# Side-chain replacements in a minibinder against a bacterial DUF2267 domain-containing protein

Target, a DUF2267 domain-containing protein: MSATGLDVFDTTLHKTNAWLKELMEELGLHDRHDAYHALRATLHALRDRLPIEEIAQLGAQLPMLVRGFYYEGWDPTDTPLRDRRPEAFLALVAQEFPSDELIDPEPIARAVFRVLARRVSEGEIEDVKHVLPAGIREFWP

Starting binder: HSSSSSREEFIEELEREFARAIAEQIRNGEFDEEDVELLQRAFREAVKWYLALGDDDDDDDDDQ

In silico complex, binder last:
Amino acid sequence: MSATGLDVFDTTLHKTNAWLKELMEELGLHDRHDAYHALRATLHALRDRLPIEEIAQLGAQLPMLVRGFYYEGWDPTDTPLRDRRPEAFLALVAQEFPSDELIDPEPIARAVFRVLARRVSEGEIEDVKHVLPAGIREFWP
Amino acid sequence: HSSSSSREEFIEELEREFARAIAEQIRNGEFDEEDVELLQRAFREAVKWYLALGDDDDDDDDDQ
């Protein structure tokens, strides 16, 4: 059914939709916009805690659309951020949401990490968890 | 490299192709019409990153 000239776009749309729908189920959301914000915010906070090699390796396993916004705004000269506290990580997640919303970033981060653990290869997930501070690793399934 | 007009035409072509893919997914029930703006915004962010790999990320600030 897919047109051959659109195959790469069809593929990234299907994969992106699968990620967003799974995240909606994890968080009890009915709006893809909320799932998109949750995914983007957590990926940015995670990206900024990873060494550059792991950022690239994880990025290579993301759907094309997700990979693009995963890299958006990234400053490679200032990563990985050195604050090891889980509260600092969660503050980054919360920072990406509109300032007039009350959100709890910990359930959001945990849900995104569950989706990553199911969608990204087990080996890559273990590599990511291995380089994270213990308090942040705790958010992973 | 600063050929803003050529970049804009390339981006517009990609956006048209992506819009057709979105329309197909909506017809297939994978997305609905309310998702169009979200998907287009995500696509524009992705395109900006891919183009920035070889160019400055500020090209959109050029006044044409």

Every structure and binding outcome here was computed rather than measured.

## Helix 1 and the connecting loop

The predicted effect of A21G+E30R on binding, judged against the starting design, was a reduction. Binder A21 had only grazed target F9, D10 and L13, while E30 in the loop had made backbone hydrogen bonds with target N17 and R32. The candidate could not be placed reliably, so contacts did not explain the loss.

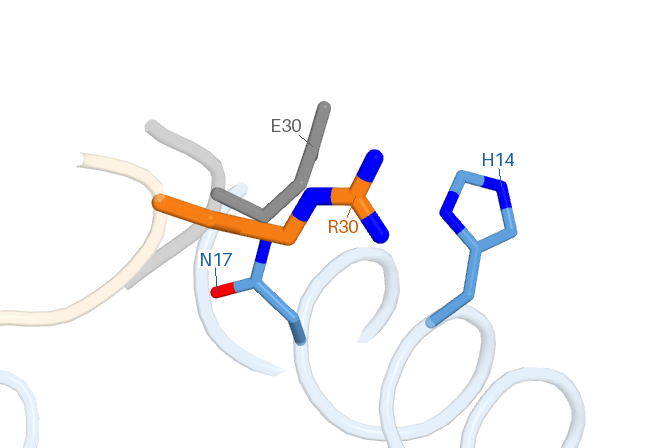
E30R near target H14 and N17, with the old side chain gray, the new one orange and target residues blue. Only one of the repeated predictions is pictured each time, with dashes for its possible hydrogen bonds; only those that persist from model to model count as bonds in the text.

Here's my read on L14K+Q25H: probably a large gain in predicted affinity. Binder K14 lay against target F9, as the leucine had. Position 25 kept its packing on target L13 but switched its hydrogen bond from target H14 to D10, and binder L38 lost contact with target H33. The new hydrogen bond may have helped, though neither replacement was tested alone. This candidate became the current lead.

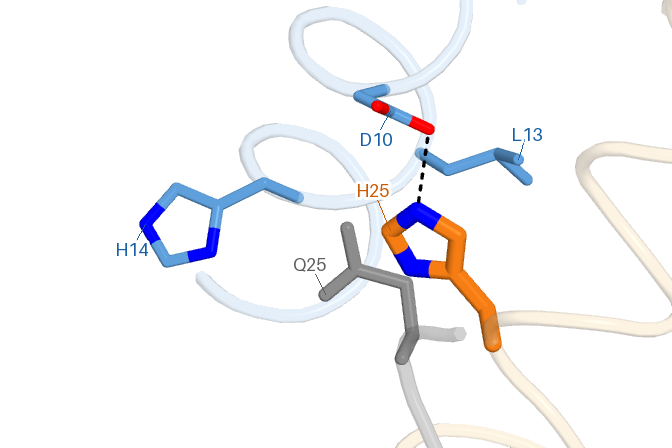
Q25H with target D10, L13 and H14.

The model estimated that F31L sharply diminished binding. From the loop, the phenylalanine had rested against target L13, N17 and R32, and with leucine no dependable binding mode emerged. The smaller, branched side chain presumably could not cover the same surface.

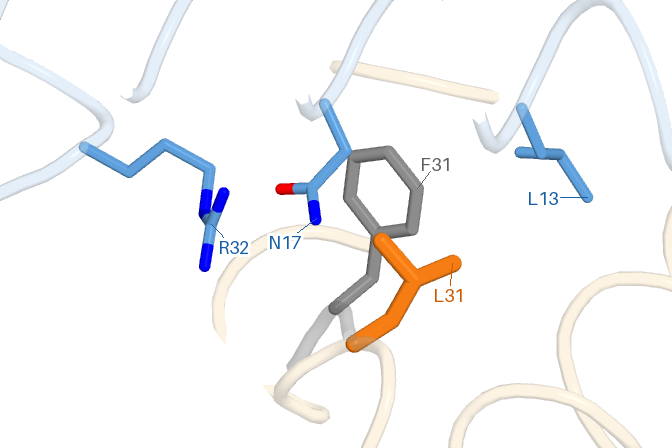
F31L with target L13, N17 and R32.

## The two helices and the acidic tail

Next came F18H+E45R, and predicted binding was greatly diminished by it. Binder F18 had packed against hydrophobic target F9, L13 and L65, and E45 on helix 2 against target G68 and E72. The new complex was too uncertain to interpret. A polar histidine in that greasy patch is a plausible cause, but the charge reversal may also have mattered.

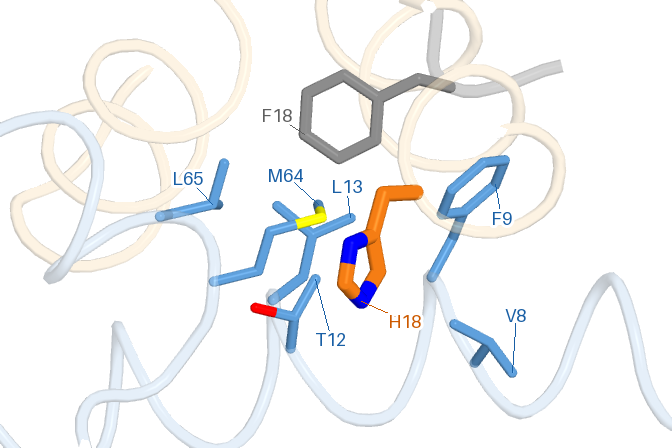
F18H, laid onto the earlier design's pose, with target V8, F9, T12, L13, M64 and L65.

A46S was expected to improve binding. On helix 2, serine kept alanine's contact with target M64 and added a hydrogen bond to that residue's backbone, while binder E17 picked up target L6. A small hydroxyl probably suited this spot by reaching a polar partner with little added bulk. The replacement was carried forward.

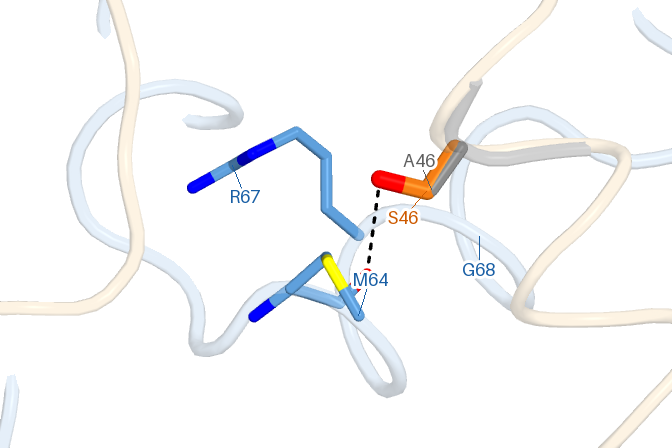
A46S with target M64, R67 and G68.

In the model, the D61E variant seemed to bind about as strongly as the current lead. Neither acidic side chain made a lasting target contact from the binder's tail, and D61 stayed.

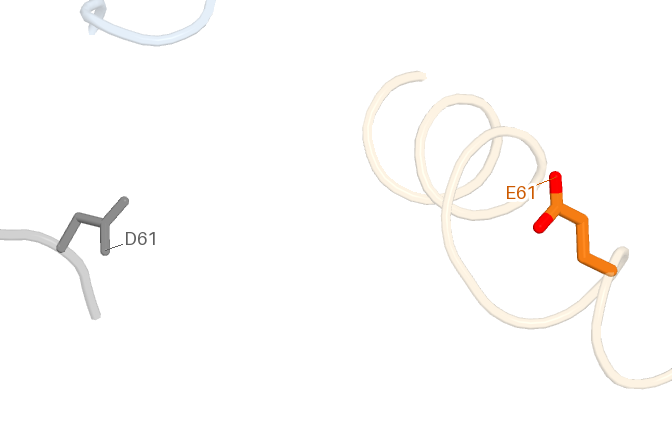
D61E, with the old binder laid onto the new pose and no target residue close enough to draw.

The computed effect of A21S on binding, relative to the current lead, was a reduction. Where alanine had merely brushed the target, serine packed on target F9 and hydrogen-bonded to D10, so the contacts alone did not explain the drop. Partly burying the hydroxyl may have cost more than its hydrogen bond returned.

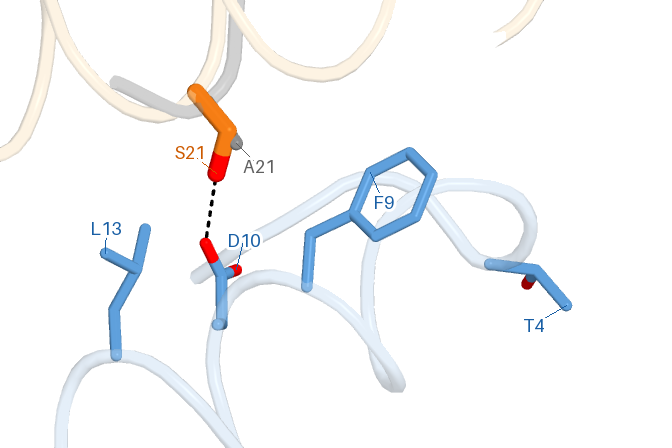
A21S with target T4, F9, D10 and L13.

My read on D57E: probably no real difference in predicted affinity. This tail position had no stable partner before or after. Elsewhere, binder R41 came near the like-charged target R40 with no evident penalty. The current lead stood.

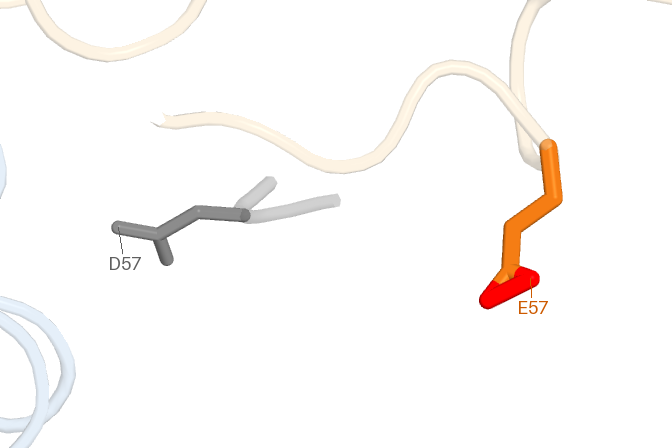
D57E, with the old binder laid onto the new pose and no target residue within drawing range.

## The loop and its flanking helices

The model estimated that F31W boosted binding. Tryptophan kept the contacts with target L13, N17 and R32, reached T16 and L20 as well, and hydrogen-bonded to the L13 backbone. Binder D35 also gained a hydrogen bond to target H33. Together with the leucine result, this suggested a site suited to a broad aromatic ring, with the indole NH as a bonus. W31 joined the current lead.

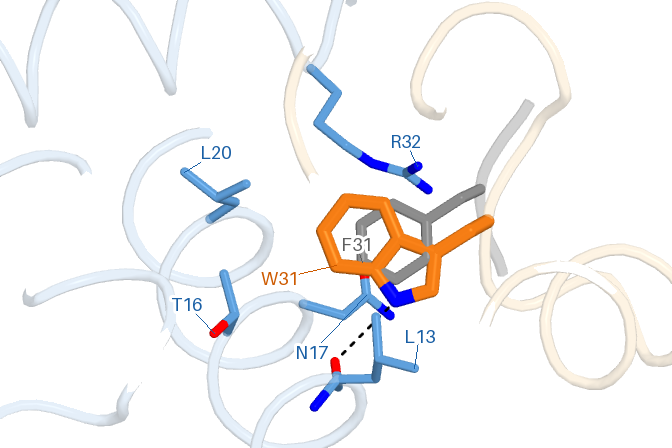
F31W with target L13, T16, N17, L20 and R32.

When E30P+R41P+E45L was examined, predicted binding fell steeply, and no credible complex remained. Binder E30 had hydrogen-bonded to target H14 and, through a backbone bond, R32. Binder R41 had made a hydrogen bond to target Y36 and a salt bridge with E72, while binder E45 had touched target G68 and E72. Proline lacks the backbone NH that a helix relies on, so I suspect P41 disrupted helix 2, although its effect was not isolated.

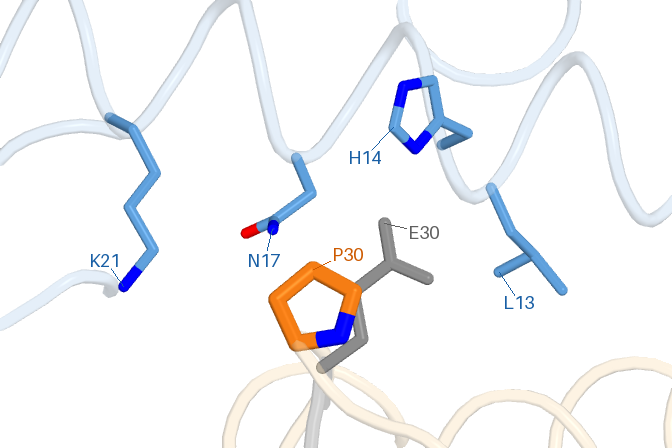
E30P, laid onto the earlier design's pose, with target L13, H14, N17 and K21.

E17Q+F43R was expected to weaken binding severely. Both original binder residues had leaned on target F9, and F43 also on target M64. The candidate's placement was unreliable. Putting a charged arginine against hydrophobic side chains looked like the harsher change, but the glutamine could not be ruled out.

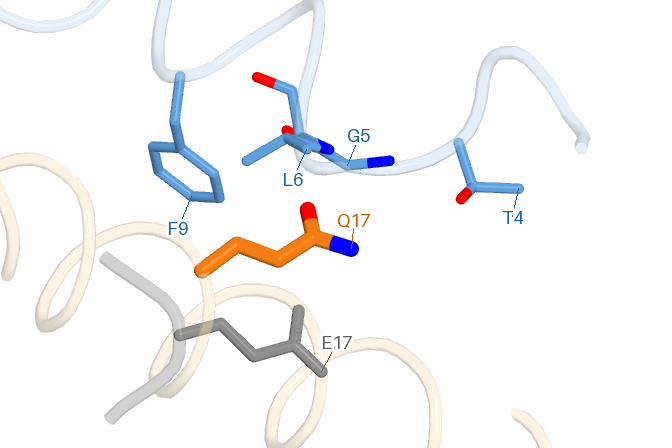
E17Q with target T4, G5, L6 and F9.

The A21V+E45T variant appeared, by prediction, to bind about as strongly as the current lead. Valine turned a glancing contact into packing against target L6, F9, D10 and L13, and threonine added target Y71 to G68 and E72. Binder H25 and E30 lost packing on target D10 and N17, respectively, which may have offset those additions. Neither replacement was kept.

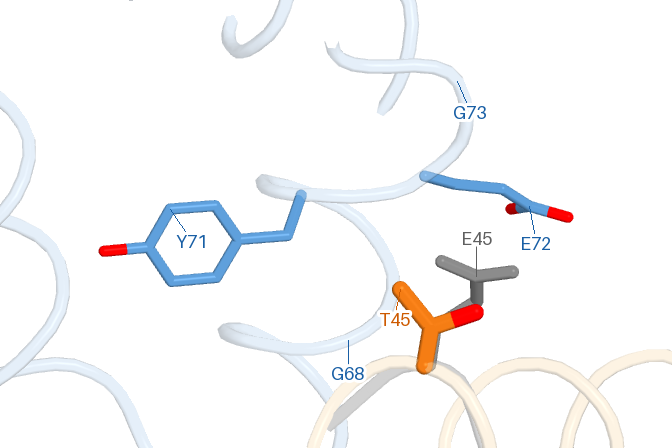
E45T with target G68, Y71, E72 and G73.

## Helix 2 and the adjoining face of helix 1

Judged against the current lead, the modelled effect of A42V+S46V on binding was a reduction. Binder V42 touched target L65 and F69, as alanine had. Binder V46 packed on target M64 and L65 but gave up the hydrogen bond to the M64 backbone. Binder R41 also lost its salt bridge with target E72, and binder D35 its hydrogen bond to target H33. Lost polar contacts or crowding by the branched valines could account for the result.

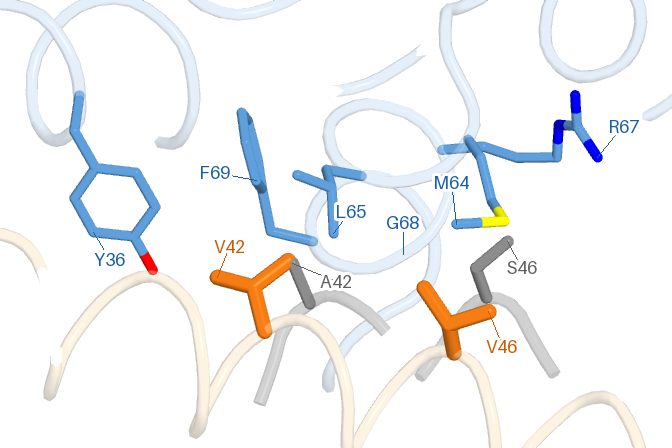
A42V+S46V with target Y36, M64, L65, R67, G68 and F69.

My read on S6E+D35E+F43L: probably a gain in computed affinity. Binder position 6 had no persistent contact either way. E35 preserved the salt bridge with target R32 and packed against target H33 in place of hydrogen-bonding to it. L43 held on to target F9 but let go of M64. Meanwhile, binder D32 and E34 both engaged target H33, and binder A21 settled onto target F9, although binder E30 lost its hydrogen bond to target H14. The rearrangement around target H33 may have helped, but no single replacement could be credited. All three entered the current lead.

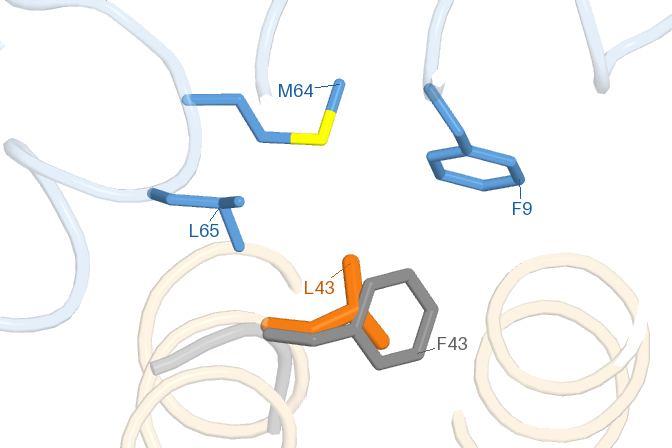
F43L with target F9, M64 and L65.

The model estimated that L38I+Y50E did not appreciably change binding. Isoleucine kept leucine's contact with target Y36 and added F69. Glutamate formed a salt bridge with target R67, where the current lead's tyrosine had no steady partner. Binder W31 lost touch with target L20, possibly cancelling any benefit, and the pair was dropped.

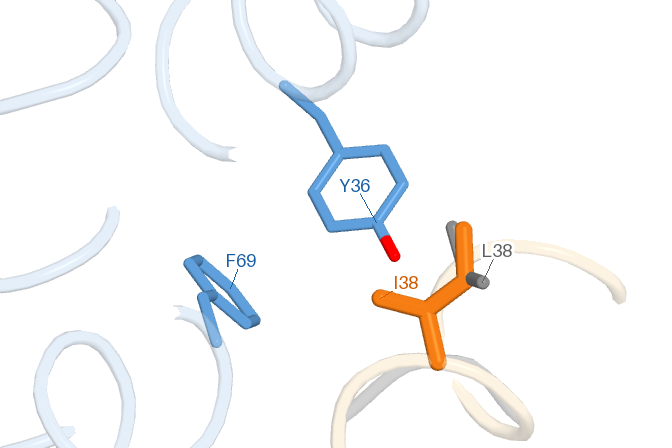
L38I with target Y36 and F69.

A21V+L38I was examined next, and predicted binding was essentially unaffected. Binder position 21 extended its packing from target F9 to L6 and D10, and position 38 again reached target F69 alongside Y36. The extra contacts brought no evident advantage, so the current lead was retained.

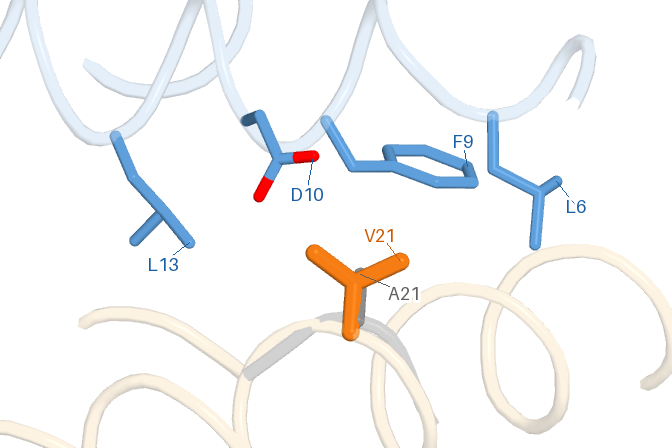
A21V with target L6, F9, D10 and L13.

E17Y+E34Q+A42V was expected to weaken binding greatly. Binder E17 had touched target F9, binder E34 had touched target H33, and binder A42 had nestled against target L65, G68 and F69. No trustworthy arrangement was found for the candidate. Both candidates carrying V42 lost ground, hinting at limited room there, but both also carried other replacements.

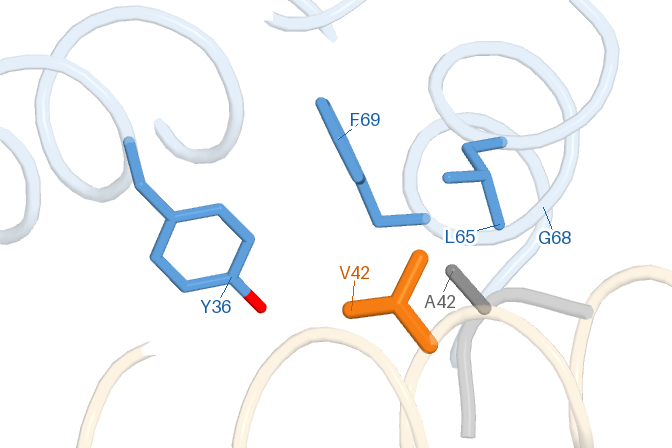
A42V with target Y36, L65, G68 and F69.

The I22L variant seemed in the prediction to bind about as strongly as the current lead. Both isomers packed against target L13 from helix 1, and binder L39 lost its contact with target F69 at no apparent cost. I22 stayed.

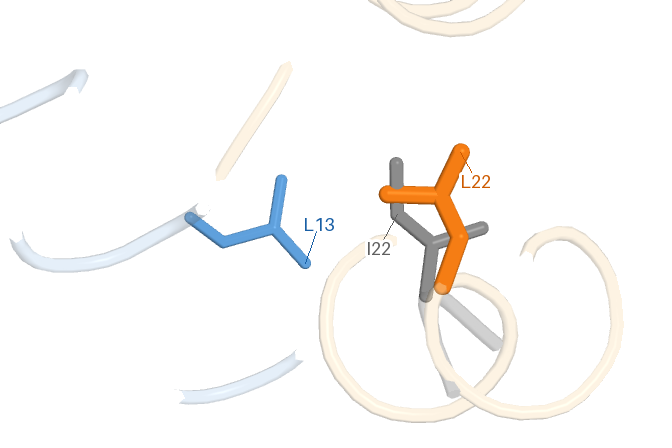
I22L with target L13.

## The whole interface

The best design carried S6E+L14K+Q25H+F31W+D35E+F43L+A46S. It was predicted to bind far better than the start, with a confidently modelled interface.

Final binder: HSSSSEREEFIEEKEREFARAIAEHIRNGEWDEEEVELLQRALRESVKWYLALGDDDDDDDDDQ

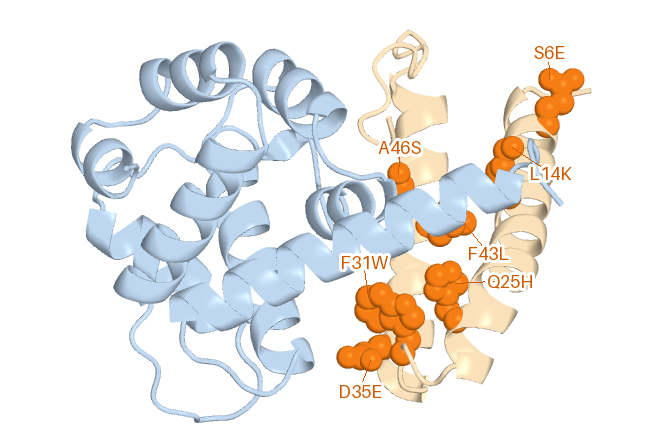
The final complex, with the target pale blue, the binder pale orange and side chains that differ from the start as orange spheres.

The predictions favored hydrophobic cover for target F9, L13, L65 and F69, supplied by binder F18, I22, L39, A42 and L43. The clearest individual preferences were a large aromatic at binder position 31, with tryptophan the best tried, and a small hydrogen-bond donor, serine, at 46. With less certainty, because they arrived in groups, the predictions also favored histidine at 25 facing target D10 and glutamate at 35 facing target R32 and H33.

They argued against leucine at binder position 31 and serine at 21. Combined replacements also cast suspicion on polar or charged residues at 18 and 43, proline at 30 or 41, and valine at 42 or 46. Conservative swaps at 22 or in the acidic tail, and extra packing at 21 and 38, brought no predicted gain.